# Fitting a nanobody to a tetratricopeptide repeat protein

The surface this nanobody covers is a patch of helices and their connecting loop, near the N-terminus of a tetratricopeptide repeat protein from Nitrospirota. It mixes exposed hydrophobic side chains with charged ones.

Target sequence: MPNPRIEPLKKVLAIDPNDDVAWFGLGKAYMDDGNFEEAAKSLRQCVTVKPTYSAAYFALAQSLQKLNRLDECRTVCATGIDVSTKNGDAMVTKNLETLKLALGS

Starting nanobody: EVQLVESGGGLVQAGGFLRLSCELRGSISDNAIVAWFRQAPGKEREFVAGMAKSIHYAEFVKGRFTISRDNAKSTVYLQMSSLKPEDTAIYFCARVDKSAGGSGFYVEFYWGRGTQVTVSS

Residues are numbered sequentially along each chain, not by an antibody scheme. At the start, target Ile15 is surrounded by binder Ile33, Ala35, Phe37, Phe47, His56 and Phe109. The binder's CDR3 loop also reaches target Pro8, Leu9, Lys11, Val12, Asp19, Val21 and Ala22.

Every structure and shift in binding here comes from computation, not experiment. Each candidate makes swaps in the working design, the best binder so far, and is compared with it.

## 1. Positions 52 and 105

Q: What does Ala52Lys/Phe105Trp do?

A: It is predicted to weaken binding greatly. Binder Ala52 originally rests against target Asp16, and Phe105 against target Leu9, Val21 and Ala22. Both swaps add bulk, so crowding is plausible, but the candidate has no reliable bound structure to confirm it. The starting nanobody remains the working design.

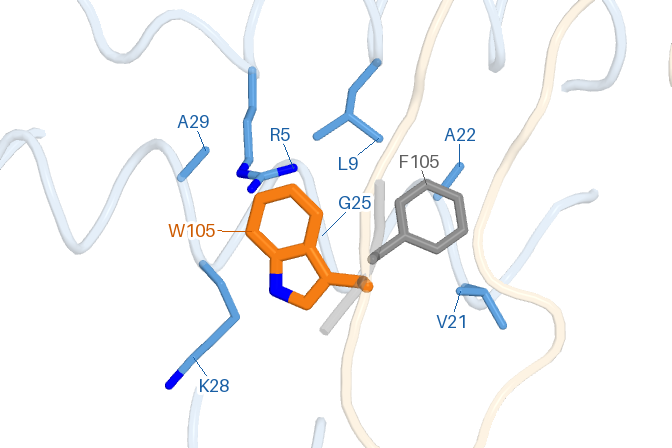
Phe105Trp near target Leu9, Val21 and Ala22, with the old side chain gray, the new one orange and target residues blue. These views use one predicted model apiece and draw its polar contacts as dashes; the text counts only contacts that most of the models share.

## 2. Positions 50 and 109

Q: How does Gly50Ile/Phe109Leu fare?

A: The predicted effect is strongly negative, and the pair is dropped. Binder Gly50 grazes target Ile15, while Phe109 spans target Pro8, Lys11, Val12 and Ile15. Isoleucine may not fit in glycine's place, and leucine may cover less than the ring, though the new contacts are uncertain.

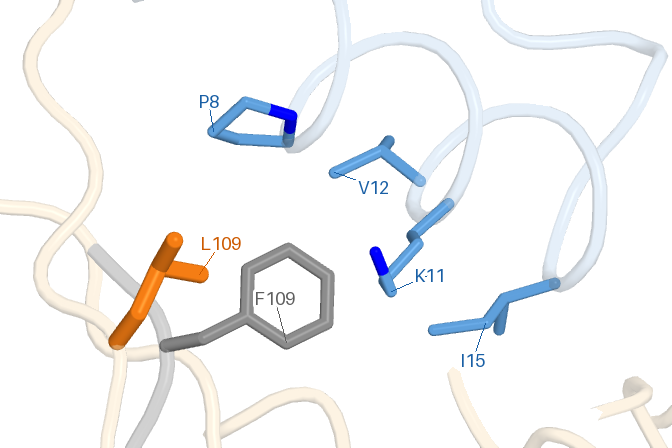
Phe109Leu laid onto the earlier design's pose, beside target Pro8, Lys11, Val12 and Ile15.

## 3. Positions 96 and 109

Q: What happens with Val96Tyr/Phe109Trp?

A: Predicted binding weakens sharply, so neither swap stays. Binder Val96 lightly brushes target Val12 and Ile15, which binder Phe109 also contacts. Two enlarged side chains might compete for that space, but this candidate cannot be placed on the target with confidence.

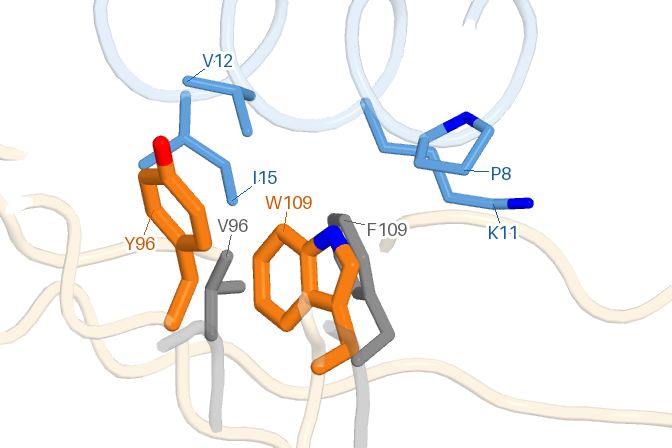
Val96Tyr/Phe109Trp with target Pro8, Lys11, Val12 and Ile15.

## 4. Positions 56 and 109

Q: What comes of His56Lys/Phe109Tyr?

A: The pair is predicted to weaken binding severely and is discarded. Binder His56 lies against target Ile15, Asp16 and Pro17, hydrogen bonding to Asp16. Lysine replaces that ring with a flexible charged chain, while tyrosine brings a hydroxyl to a largely hydrophobic contact. Without a dependable pose, either could be responsible.

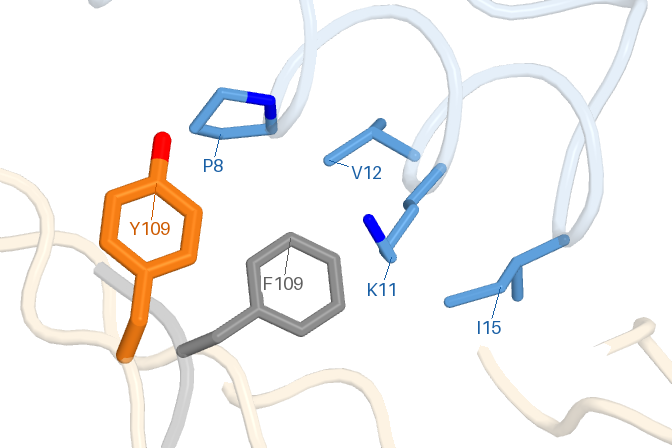
Phe109Tyr superimposed on the earlier design's pose, near target Pro8, Lys11, Val12 and Ile15.

## 5. Positions 50 and 107

Q: How does Gly50Val/Val107Thr compare?

A: It has a large negative predicted effect, leaving the working design unchanged. Binder Val107 sits on target Pro8 and Val12, a nonpolar surface that offers threonine's hydroxyl little. Valine at binder position 50 could also crowd target Ile15. Both ideas are tentative, since the binding geometry is unresolved.

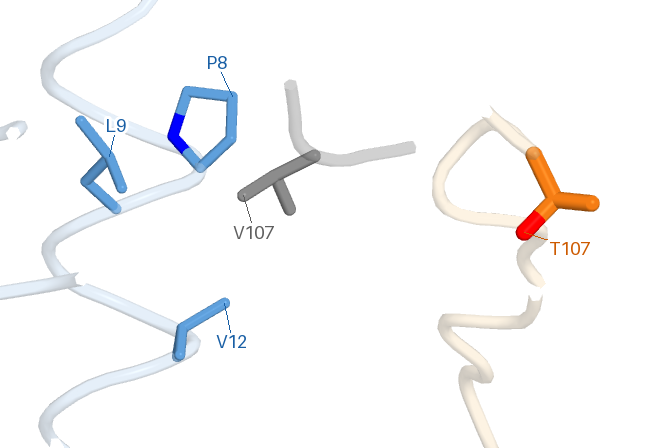
Val107Thr laid onto the earlier design's pose, with target Pro8, Leu9 and Val12.

## 6. Positions 105 and 109

Q: What is the effect of Phe105Tyr/Phe109Tyr?

A: Binding is predicted to weaken greatly, and both swaps are set aside. Each binder ring gains only a hydroxyl, yet no trustworthy complex emerges. The original rings cover mostly hydrophobic target surface, so the cost of burying an unpaired polar group is one possible explanation.

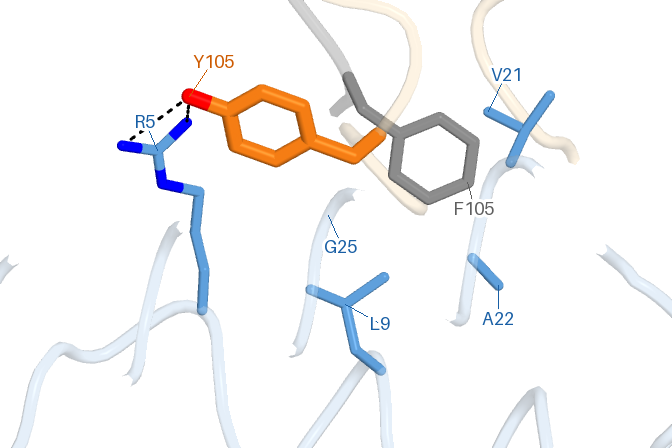
Phe105Tyr among target Arg5, Leu9, Val21, Ala22 and Gly25.

## 7. Positions 56 and 105

Q: What does His56Asn/Phe105Leu do?

A: It is predicted to strengthen binding and becomes the working design. Binder Asn56 trades histidine's packing and its hydrogen bond with target Asp16 for a hydrogen bond to the backbone of target Ile15. Binder Leu105 keeps the contacts with target Leu9, Val21 and Ala22, and its backbone now hydrogen bonds to target Arg5.

Leucine stays hydrophobic while taking less room, which may let the loop settle more comfortably. Because the swaps arrive together, neither can claim the gain alone.

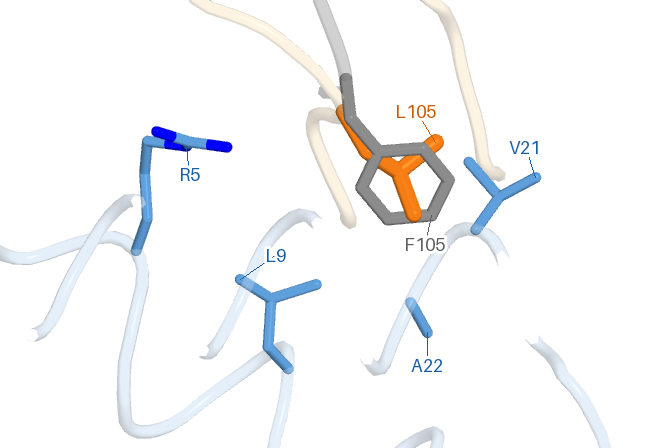
Phe105Leu with target Arg5, Leu9, Val21 and Ala22.

## 8. Positions 50 and 105

Q: How does Gly50Arg/Leu105Ile fare?

A: The predicted effect is strongly negative, so candidate 7 stands. Arginine puts a long, charged chain where binder Gly50 skims target Ile15. Isoleucine branches closer to the backbone than leucine and may fit target Leu9, Val21 and Ala22 differently. The pose is too uncertain to separate these possibilities.

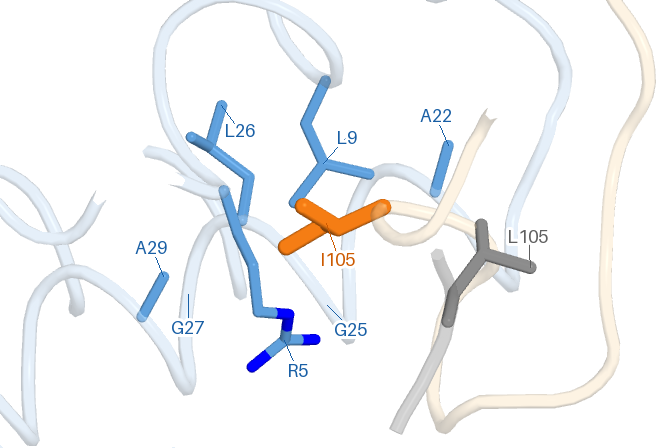
Leu105Ile overlaid on the earlier design's pose, near target Arg5, Leu9, Ala22 and Gly25.

## 9. Positions 107 and 108

Q: What follows from Val107Ala/Glu108Thr?

A: The predicted effect is positive, and both swaps are carried forward. Binder Ala107 still meets target Pro8 but gives up valine's contact with Val12. Binder position 108 has no stable target contact before or after. The contacts do not explain the gain; reduced bulk or the lost negative charge might influence the loop's shape.

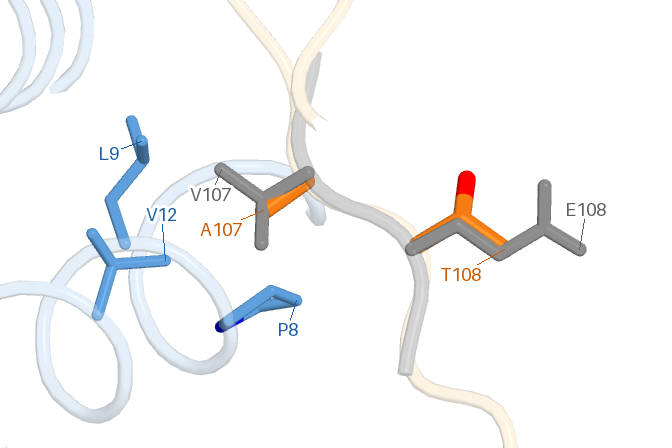
Val107Ala/Glu108Thr with target Pro8, Leu9 and Val12.

## 10. Positions 100 and 104

Q: What happens with Ala100Phe/Gly104Glu?

A: This pair is predicted to strengthen binding and joins the working design. Where binder Gly104 only brushes target Arg5, Glu104 lies against it and forms a salt bridge. Binder Phe100 just reaches target Val21, whereas alanine has no lasting contact.

There are possible costs: Glu104 sits near the similarly charged target Asp32, and binder Ser103 loses its backbone hydrogen bond to Arg5. The salt bridge plausibly outweighs these, although the phenylalanine may contribute too.

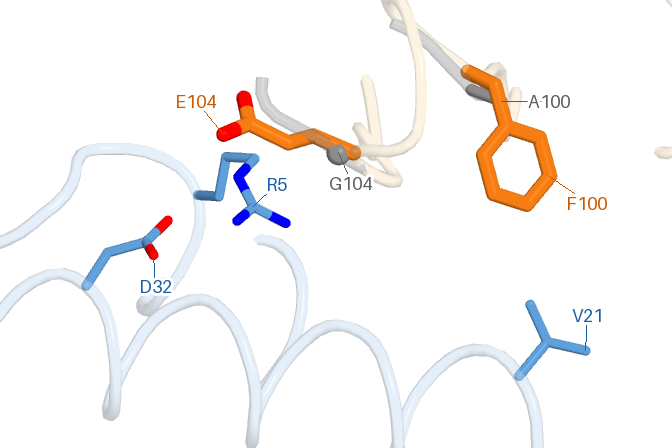
Ala100Phe/Gly104Glu with target Arg5, Val21 and Asp32.

## 11. Positions 53 and 54

Q: What does Lys53Arg/Ser54Gly do?

A: Predicted binding is about the same, so candidate 10 stays. Binder Lys53 grazes target Asp16, while arginine forms a salt bridge with it and hydrogen bonds to the backbone of target Asn18. Binder position 54 makes no consistent contact either way. The new polar bonds may simply replace interactions with water.

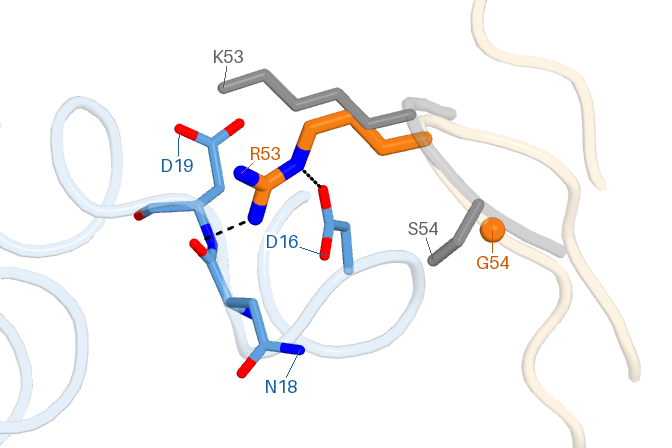
Lys53Arg/Ser54Gly beside target Asp16, Asn18 and Asp19.

## 12. Positions 53 and 98

Q: How does Lys53Arg/Lys98Met compare?

A: The predicted effect is roughly neutral, and the pair is not kept. Here binder Arg53 only skims target Asp16 and Asp20. Binder Met98 gives up lysine's salt bridge with target Asp19 and leans on target Val12, perhaps exchanging a charged contact for a hydrophobic one of similar worth.

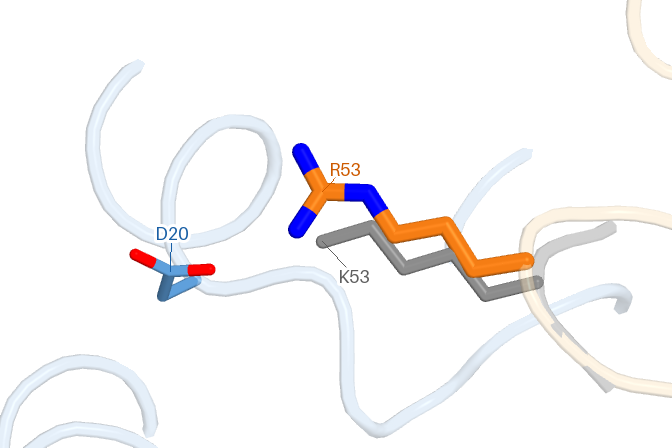
Lys53Arg near target Asp20.

## 13. Positions 28 and 30

Q: What comes of Ile28Val/Asp30Ser?

A: Little changes in predicted binding, and the working design stands. These swaps shorten a hydrophobic side chain and remove a charge in the binder's CDR1. Neither position engages the target steadily before or after, which fits the neutral result.

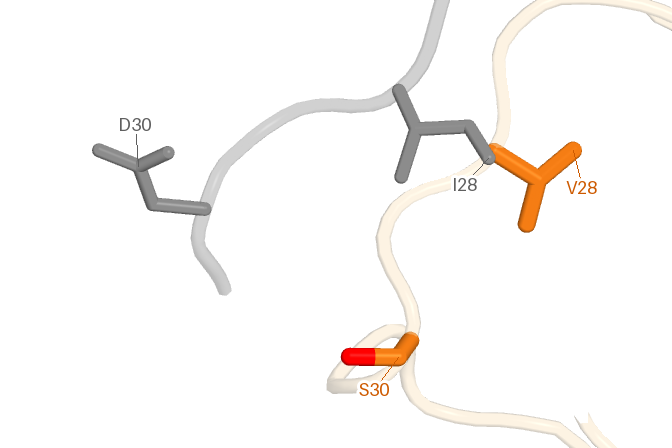
Ile28Val/Asp30Ser, with no target residue close enough to be drawn.

## 14. Positions 106 and 109

Q: What is the effect of Tyr106Ala/Phe109Ile?

A: It is predicted to weaken binding and is dropped. Binder Tyr106 rests on target Arg5, which alanine scarcely reaches. Binder Ile109 retains target Pro8 and Lys11 but loses Val12 and Ile15. Binder Phe100 settles more closely on target Val21, apparently too little to offset the coverage lost with the two rings.

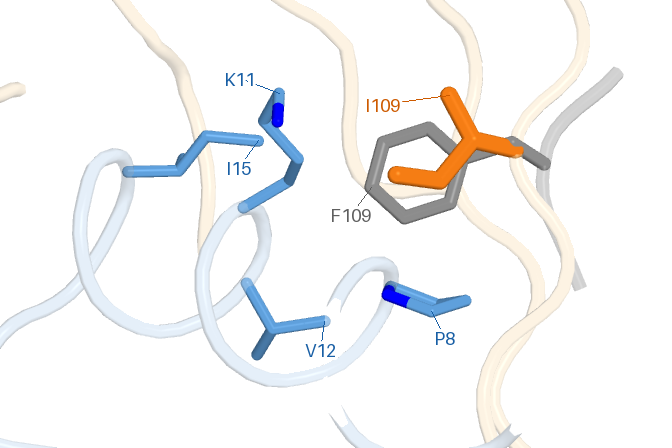
Phe109Ile with target Pro8, Lys11, Val12 and Ile15.

## 15. Positions 98 and 103

Q: How does Lys98Met/Ser103Gly fare?

A: Binding is predicted to stay about level, so neither swap is adopted. Binder Met98 again exchanges the salt bridge to target Asp19 for contact with target Val12. Binder position 103 has no persistent target partner as serine or glycine. The Asp19 bridge therefore looks replaceable.

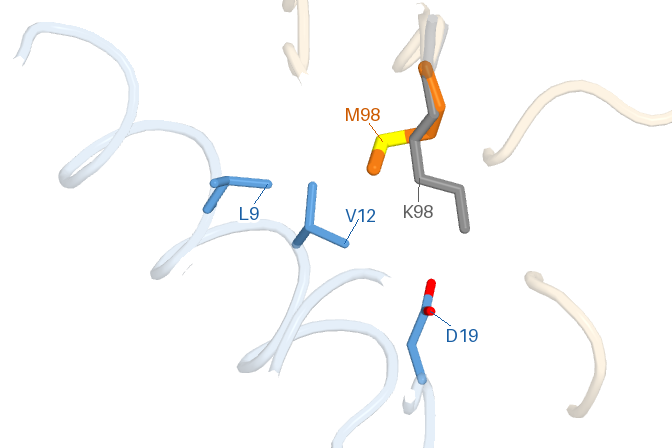
Lys98Met with target Leu9, Val12 and Asp19.

## 16. Positions 30 and 53

Q: What happens with Asp30Ser/Lys53Arg?

A: The predicted effect is negligible, and candidate 10 remains. Binder Arg53 replaces lysine's glancing contact with salt bridges to target Asp16 and Asp20, plus a hydrogen bond to the backbone of target Asn18. Binder position 30 stays unengaged. Extra polar contacts at this loop again bring no evident benefit.

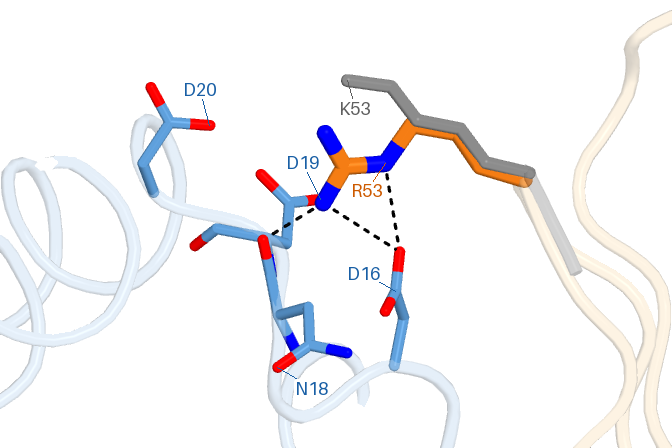
Lys53Arg among target Asp16, Asn18, Asp19 and Asp20.

## 17. Positions 28 and 98

Q: What does Ile28Val/Lys98Met do?

A: It leaves predicted binding essentially unchanged and is not retained. Binder position 28 still lacks a steady contact, and Met98 once more meets target Val12 instead of Asp19. The same result with different partner swaps supports an even trade.

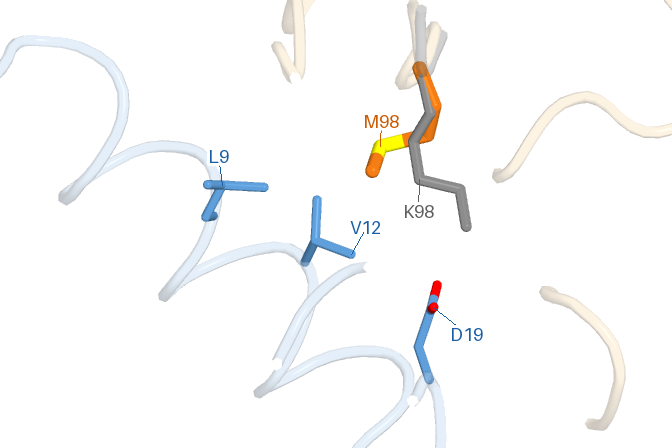
Lys98Met near target Leu9, Val12 and Asp19.

## 18. Positions 100 and 106

Q: How does Phe100Pro/Tyr106Ile compare?

A: The predicted effect is negative, so both swaps are discarded. Binder Pro100 loses the light contact with target Val21. Binder Ile106 still lies against target Arg5, but Glu104 loses its packing and salt bridge there. Binder Ser103 instead regains its backbone hydrogen bond to Arg5 and meets target Lys28. These shifts suggest a less favorable loop arrangement, possibly from proline's restricted backbone.

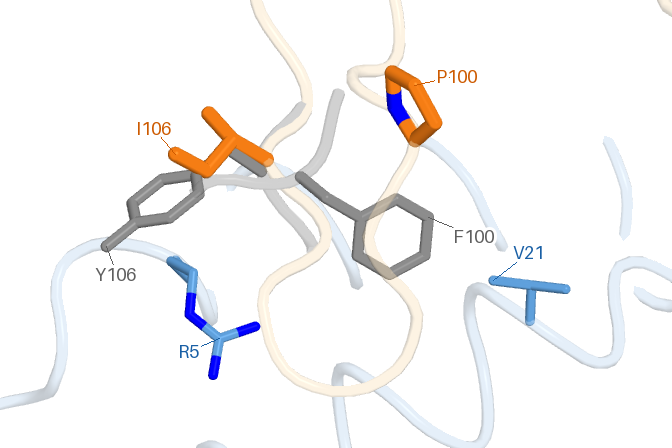
Phe100Pro/Tyr106Ile with target Arg5 and Val21.

## 19. Positions 51 and 96

Q: What follows from Met51Phe/Val96Leu?

A: The swaps are predicted to weaken binding and are left out. Binder Phe51 loses methionine's faint contact with target Ile15. Binder Leu96 sits against target Val12, where valine brushes both Val12 and Ile15. These small differences do not clearly explain the loss.

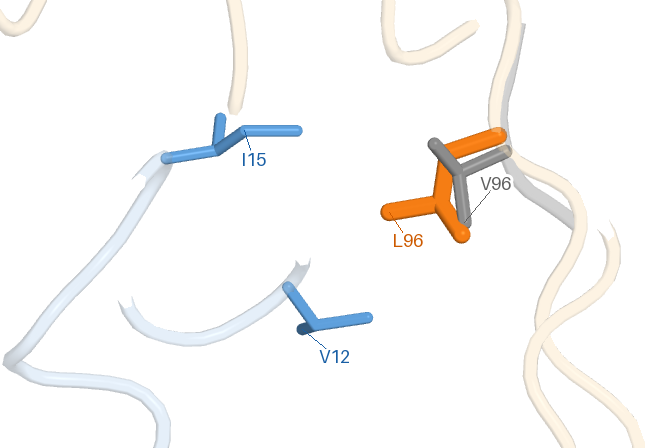
Val96Leu beside target Val12 and Ile15.

## The resulting nanobody

Candidate 10 is the best overall, carrying His56Asn/Ala100Phe/Gly104Glu/Phe105Leu/Val107Ala/Glu108Thr. Together these swaps are predicted to strengthen binding greatly over the start, and the interface is modelled with confidence.

Final sequence: EVQLVESGGGLVQAGGFLRLSCELRGSISDNAIVAWFRQAPGKEREFVAGMAKSINYAEFVKGRFTISRDNAKSTVYLQMSSLKPEDTAIYFCARVDKSFGGSELYATFYWGRGTQVTVSS

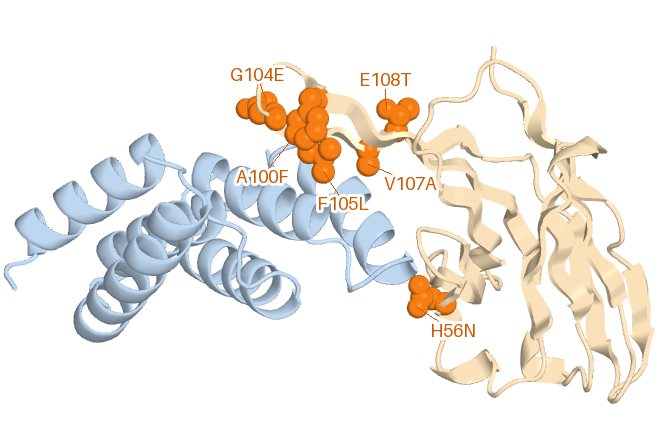
The whole final complex, with the target pale blue, the binder pale orange and side chains that differ from the start as orange spheres.

## What this target wants

The predictions favor a hydrophobic cradle for target Ile15, built from binder Ile33, Ala35, Phe37, Phe47 and Phe109, with Trp111 against target Lys11. At the target's loop, the favored design has a small Ala52 beside target Asp16 and a compact polar Asn56 bonding to the Ile15 backbone. Binder position 98 accepts lysine or methionine, and arginine at 53 adds no clear advantage.

In CDR3, they favor leucine at 105 for target Leu9, Val21 and Ala22, a small alanine at 107 over target Pro8, and acidic Glu104 with aromatic Tyr106 around target Arg5. Binder Phe100 and Thr108 accompany these choices, though their own contributions are unknown.

The predictions argue against replacing binder Phe109, enlarging Gly50 or Val96, putting tyrosine, tryptophan or isoleucine at 105, or disturbing the contacts around target Arg5. Each warning rests on paired swaps, so the most persuasive are those that recur with different partners, especially keeping phenylalanine at 109 and glycine at 50.